# Reading the interface of a minibinder and a PDDEXK-like domain

The surface this binder covers is a largely hydrophobic stretch of strands, helix and loops on a putative exodeoxyribonuclease 8 PDDEXK-like domain-containing protein from Planctomycetota. The 92-residue minibinder meets it mainly with its second and third helices.

Target sequence: MRIDYFSPASGGGIVDLKTCDDLTYFEADARRYGYAHQLAFYRAVLAVARGGELFPVHLIAIEKKPPFRCGVWRFHDDALASAQRENEAAIARLRECQSRDQWPSGYEEARVFDFI

Starting binder sequence: SKEEKKMLKDLSKWEKFLKKALKKEKDDSNRFIFKFLINQVKDLKEVIKNFLKSGKDDKKFKELLKYLHNALKENIKIFVKAVKAQKKAKSQ

The predicted pose of the binder on its target:
Amino acid sequence: MRIDYFSPASGGGIVDLKTCDDLTYFEADARRYGYAHQLAFYRAVLAVARGGELFPVHLIAIEKKPPFRCGVWRFHDDALASAQRENEAAIARLRECQSRDQWPSGYEEARVFDFI
Amino acid sequence: SKEEKKMLKDLSKWEKFLKKALKKEKDDSNRFIFKFLINQVKDLKEVIKNFLKSGKDDKKFKELLKYLHNALKENIKIFVKAVKAQKKAKSQ
């Protein structure tokens, strides 16, 4: 089992846990499930609640079964900033649809947050 | 082991608390974060249950589980405190 228990600086950072069936394919899974967008949103909400501070973000993936292989990723600030801008654009568009009462069939608010 | 079983009990309590808090929360951004934290609690519970079922005695993995348990606890505390502060500011 490979575990990188990186010694992050004190607990000011965001650490997100995900599980997977096989760590070998985890990067593809991360892109498919939009983890950068989920984490950028969480970071943005905490920043508002914490006076504007943007935390570094690490993702830890652990296999659900033995050998419980583990991987650690750090998200680049640029990737999170880009994902945050995309999140904000999507939210603005959703609010515009709501204000105009124009909901094409199949467009529900929950679809903007597929990771719920 | 007894330590991992205690972590499961803690996580179940946190899940129940977070679900109750989510039901009362009206702010969409706060609701998203409560859902996100609930999912993290569920994921860690699954990992710990599977680890206990495996019968393995892996010291480094146990340390990882304890680290994740503590990190999640702190994230929950920080967020709940921030929500309370938000609501006090609005009531003034």
């Amino acid at each position: 089992m490979r575990i990188d228990y990186f010694s992050p600086a004190s607990g000011g950072g965001i650490v997100d846990l995900k599980t997977c069936d096989d760590l070998t394919y985890f990067e593809a899974d991360a892109r498919r499930y939009g983890y950068a967008h989920q984490l950028a949103f969480y970071r943005a909400v905490l920043a508002v609640a914490r006076g504007g501070e943007l935390f570094p973000v690490h993702l830890i993936a652990i296999e659900k079964k033995p050998p419980f292989r583990c991987g650690v990723w750090r998200f680049h600030d640029d990737a999170l900033a880009s994902a945050q801008r995309e999140n904000e654009a999507a939210i603005a568009r959703l609010r515009e649809c709501q204000s105009r009462d124009q909901w094409p069939s199949g467009y529900e608010e929950a679809r903007v947050f597929d990771f719920i | 082991s007894k330590e991992e079983k205690k972590m499961l009990k803690d996580l179940s309590k946190w899940e129940k608390f977070l679900k109750k808090a989510l039901k009362k929360e009206k702010d969409d951004s706060n609701r998203f974060i409560f859902k996100f934290l609930i999912n993290q609690v569920k994921d860690l519970k699954e990992v710990i249950k599977n680890f206990l079922k495996s019968g393995k005695d892996d010291k480094k993995f146990k340390e990882l589980l304890k680290y994740l348990h503590n990190a999640l606890k702190e994230n929950i505390k920080i967020f709940v405190k921030a929500v309370k502060a938000q609501k006090k500011a609005k009531s003034q």

All structures and outcomes here are computed predictions, not laboratory measurements. Each variant changes the binder and is compared with the working design, the best one up to that point.

## 1. K60F

Problem: K60, in helix 3, rests against target Y5. What does an aromatic ring do here?

Solution: The variant ranks lower, and the working design stays. No reliable pose emerges, so the cause is uncertain.

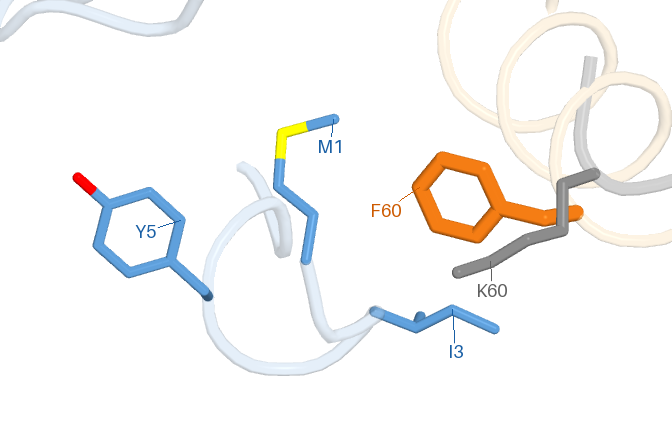
K60F is shown near target M1, I3 and Y5, with the old side chain gray, the new one orange and target residues blue. These views use one predicted model apiece and draw its polar contacts as dashes; the text counts only contacts that most of the models share.

## 2. A85I

Problem: A85, late in helix 3, has no steady target contact. How does a larger hydrophobic residue fare?

Solution: Predicted affinity rises sharply, and A85I is kept. I85 and binder A82 now meet target V48, binder L68 reaches target I60, and binder N75 hydrogen-bonds to the backbone of target V15, though binder K56 leaves target P66. Isoleucine probably spans a gap that alanine cannot, settling the helix onto the target.

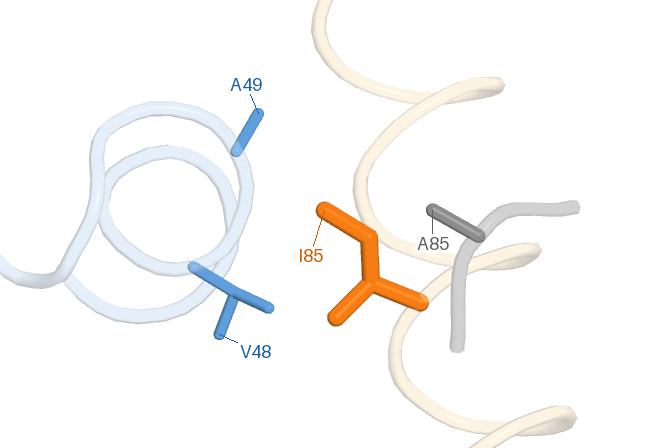
A85I is shown with target V48 and A49.

## 3. I78L + K81E + I85E

Problem: In helix 3, I78 touches target L46 and F55, K81 touches A49, and I85 touches V48. What follows from changing them together?

Solution: The modelled interaction gets weaker, so the set is dropped. L78 and E85 only graze the target, E81 has no steady partner, and binder F79 and A82 lose target V45 and V48. A charge beside hydrophobic V48 is a plausible cause, but no change is isolated.

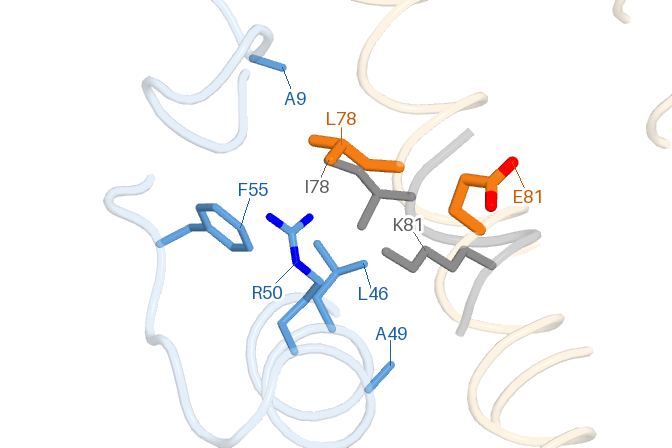
I78L and K81E are shown with target A9, L46, A49, R50 and F55.

## 4. F36A

Problem: F36, in helix 2, lies against target D16 and Y42. What happens without its ring?

Solution: Predicted affinity decreases, and F36 stays. Alanine makes no steady contact, and binder Q40 and N75 lose hydrogen bonds to the backbone of target L17 and G13. The ring likely helps seat these polar groups.

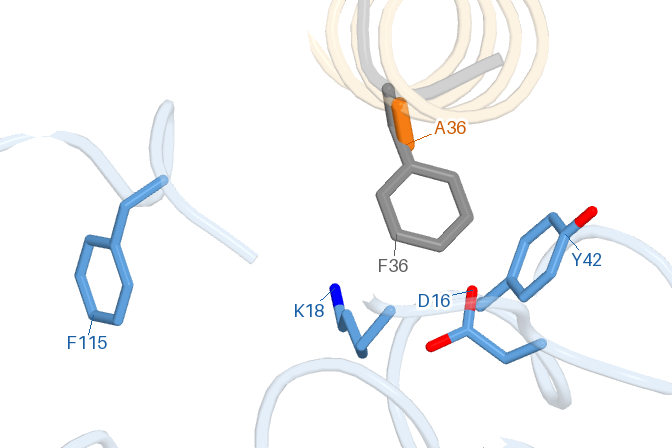
F36A is shown with target D16, K18, Y42 and F115.

## 5. N75D

Problem: N75, in helix 3, hydrogen-bonds to the backbone of target G13 and V15. How does its acidic counterpart compare?

Solution: It ranks lower and is discarded. D75 bonds to target Y42 instead of the backbone. Unlike an amide, a carboxylate cannot donate hydrogen bonds, which probably makes it a poorer partner here.

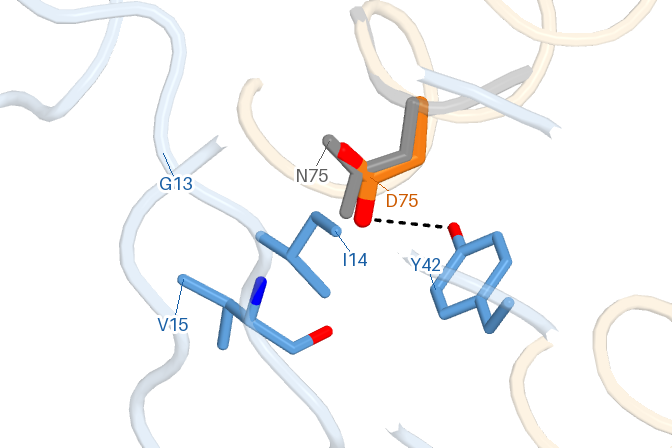
N75D is shown with target G13, I14, V15 and Y42.

## 6. F51L

Problem: F51, in helix 2, contacts target F68. What is the effect of leucine?

Solution: Predicted affinity falls, so F51 remains. Leucine still reaches F68, but may cover its ring less well than phenylalanine does.

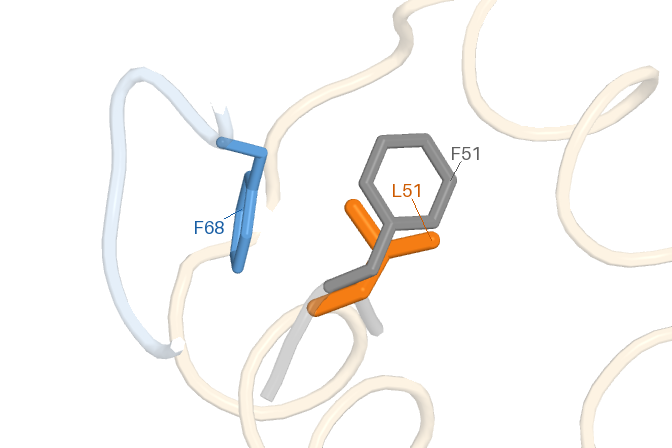
F51L is shown with target F68.

## 7. F79V

Problem: F79, in helix 3, sits on target V45 and L46. How does a smaller, branched residue perform?

Solution: The modelled interaction gets weaker, and the change is dropped. V79 touches target Y42 and L46 but misses V45, while binder N75 and A82 lose target G13 and V48. Valine seems too small to fill the space.

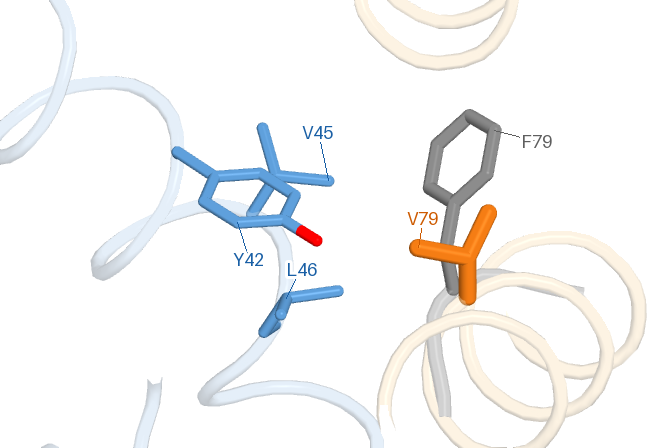
F79V is shown with target Y42, V45 and L46.

## 8. F51H + N75S + I85E

Problem: F51 meets target F68, N75 bonds to the target backbone, and I85 meets target V48. What results from this combination?

Solution: It ranks far lower and is set aside. There is no dependable pose to inspect. Disturbing separate anchors at once may explain the drop, but the blame cannot be divided.

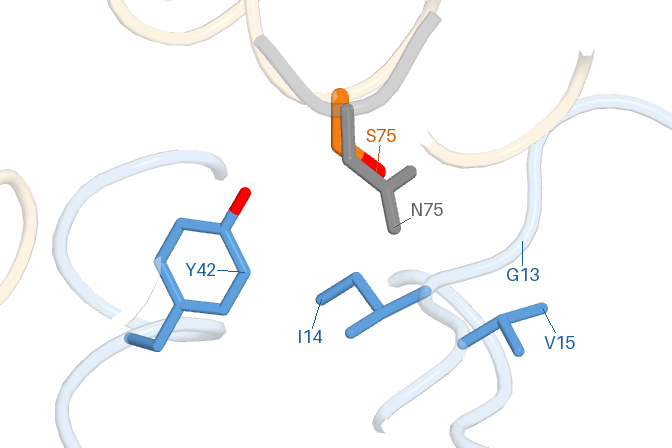
N75S is shown with target G13, I14, V15 and Y42.

## 9. K81E

Problem: K81 lies against target A49. What does reversing its charge do on its own?

Solution: Predicted affinity increases, and K81E joins the working design. E81 still touches A49, and binder K56 regains target P66. A more favorable local charge is possible, though no new salt bridge appears. Variant 3 thus contained a change that helps alone.

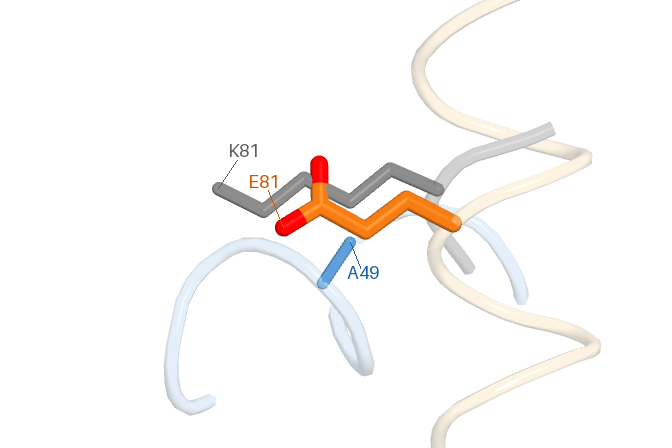
K81E is shown with target A49.

## 10. Y67F

Problem: Y67, in helix 3, contacts target F6, P8 and V15. Does its hydroxyl matter?

Solution: The variant ranks lower, so Y67 stays. Phenylalanine touches the same residues, leaving the apparent value of the hydroxyl unexplained.

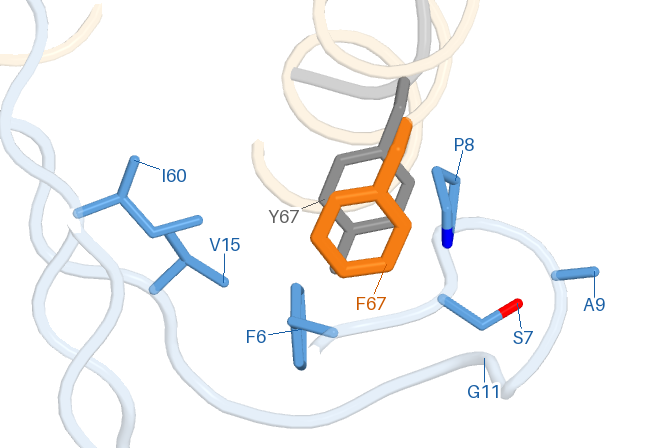
Y67F is shown with target F6, S7, P8, A9, G11, V15 and I60.

## 11. I33A

Problem: I33, in helix 2, nestles against target F41, Y42 and V45. How does alanine compare?

Solution: Predicted affinity falls steeply, and I33 is retained. Alanine keeps only Y42. New contacts from binder F32, F36 and A82 apparently cannot make up for the hollow left in this hydrophobic patch.

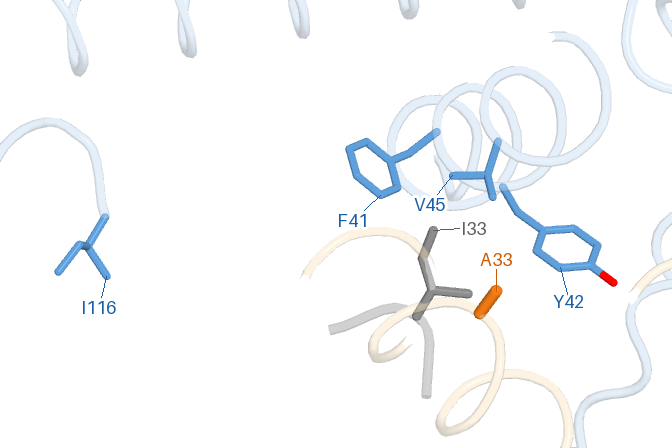
I33A is shown with target F41, Y42, V45 and I116.

## 12. L37A

Problem: L37, in helix 2, only brushes target Y42. What does shortening it do?

Solution: The modelled interaction gets weaker, so L37 remains. A37 has no steady contact, binder S29 loses target F41, and binder I33 shifts from target F41 and Y42 toward L46. L37 probably supports the packing of its neighbors.

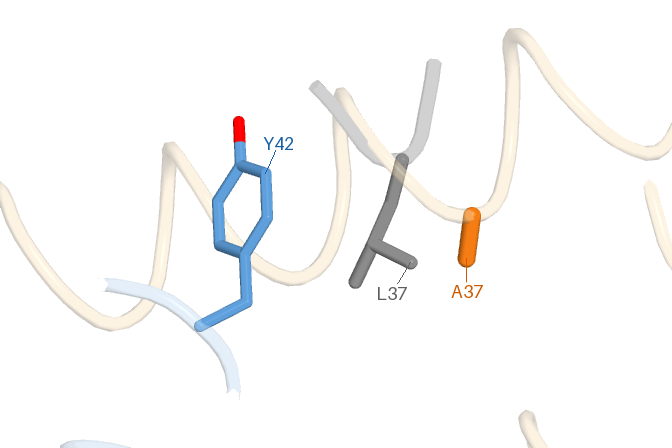
L37A is shown with target Y42.

## 13. D28P + S29A + K60Q

Problem: In the working design, D28 and K60 lack steady target contacts, while S29, early in helix 2, touches target F41. How do these changes fare together?

Solution: Predicted affinity decreases greatly, and the set is dropped. P28 reaches target F113, A29 keeps F41, and Q60 skims I3. Farther away, binder E81, A82 and I85 lose their hold on target A49 and V48. The binder may have tilted, though no single change can be blamed.

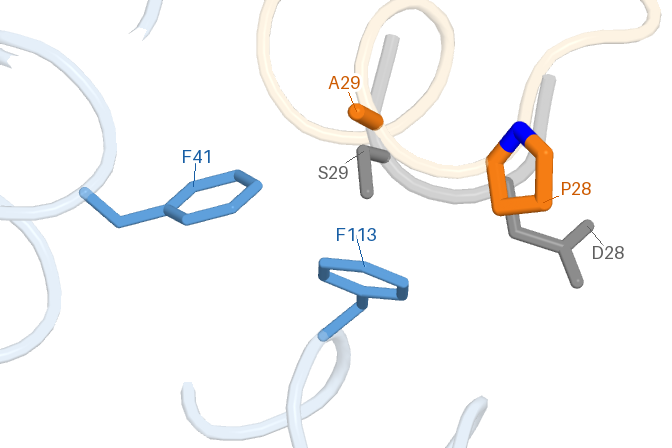
S29A and D28P are shown with target F41 and F113.

## 14. D28P + N75Q + I78L

Problem: D28 has no steady partner, N75 now only grazes target G13, I14, V15, Y42 and L46, and I78 touches target L46 and F55. What does this set do?

Solution: Predicted affinity rises, and all three changes are carried forward. Q75 lies against target I14 and Y42 and hydrogen-bonds to Y42 and the V15 backbone. L78 meets target A49, R50 and F55, P28 has no steady contact, and binder I85 loses target A49. Glutamine's longer reach may help, but the credit belongs to the set.

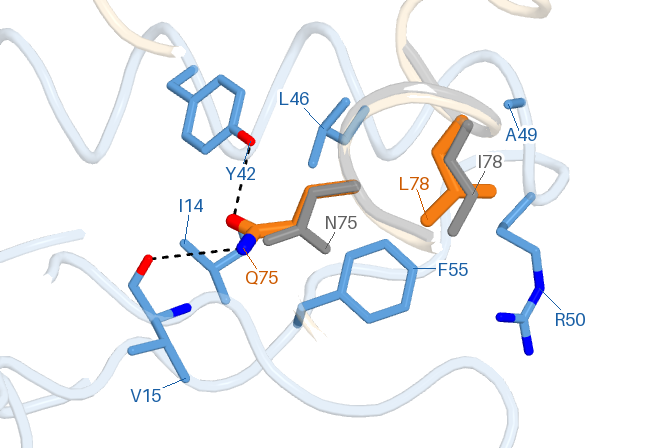
N75Q and I78L are shown with target I14, V15, Y42, L46, A49, R50 and F55.

## 15. L72I

Problem: L72, in helix 3, makes no steady target contact. What does its isomer do?

Solution: Predicted affinity is about the same, and the working design keeps L72. Isoleucine also finds no steady partner, which likely explains the indifference.

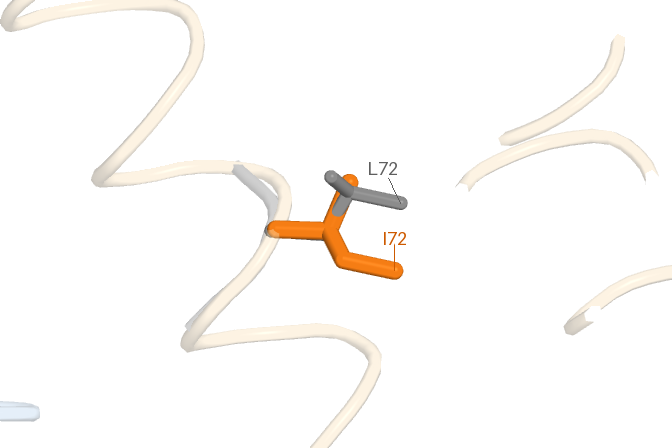
L72I is shown, with no target residue close enough to draw.

## 16. S29A + F51Y + Q75D

Problem: S29 touches target F41, F51 touches F68, and Q75 bonds to Y42 and the V15 backbone. What is the combined effect?

Solution: The modelled interaction gets much weaker, and the set is discarded. A29 adds target F113 and Y51 keeps F68, but D75 loses the hydrogen bonds and binder A82 leaves target V45. The short, charged aspartate is a likely contributor, echoing variant 5, though it is not isolated here.

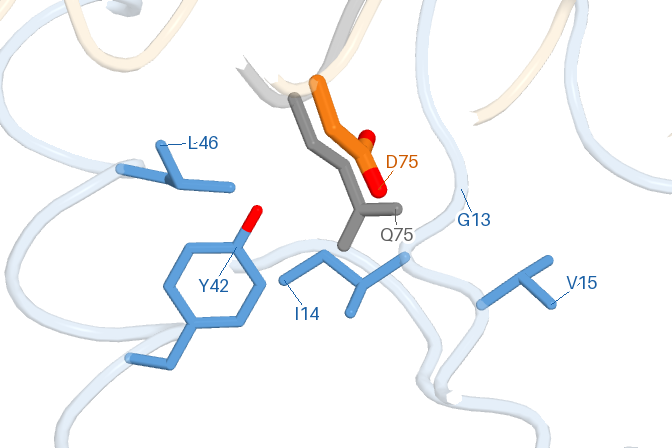
Q75D is shown with target G13, I14, V15, Y42 and L46.

## What this target wants from a binder

The best design overall is variant 14, carrying D28P + N75Q + I78L + K81E + A85I. It ranks far higher than the start, with a confidently predicted interface.

Final binder sequence: SKEEKKMLKDLSKWEKFLKKALKKEKDPSNRFIFKFLINQVKDLKEVIKNFLKSGKDDKKFKELLKYLHNALKEQIKLFVEAVKIQKKAKSQ

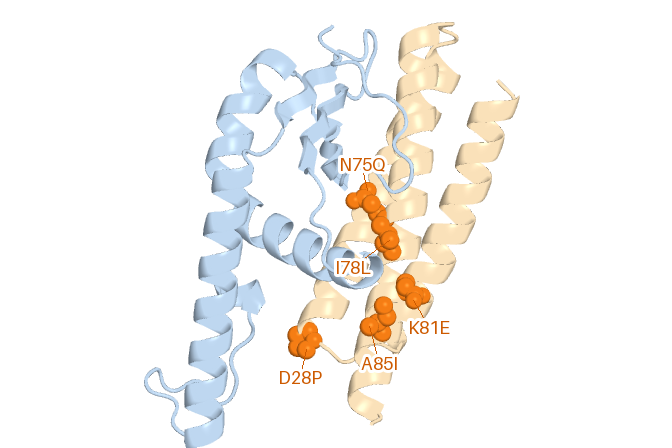
The final complex has the target in pale blue, the binder in pale orange and side chains that differ from the start as orange spheres.

The predictions favor substantial hydrophobic side chains along the target helix: binder I33 on target F41, Y42 and V45, F36 on Y42, F79 on V45 and L46, and I85 on V48. Binder L37 appears to brace this packing. At the target loops, they prefer phenylalanine at binder position 51, against F68, and tyrosine at 67, against F6.

Near the backbone of target V15, they favor a neutral amide at binder position 75, with glutamine in the best design. Glutamate is preferred to lysine at 81, beside target A49.

The predictions argue against shrinking the hydrophobic anchors, aspartate at 75 and phenylalanine at 60. S29A and I85E appear only in lower-ranking combinations, so the case against them is less certain.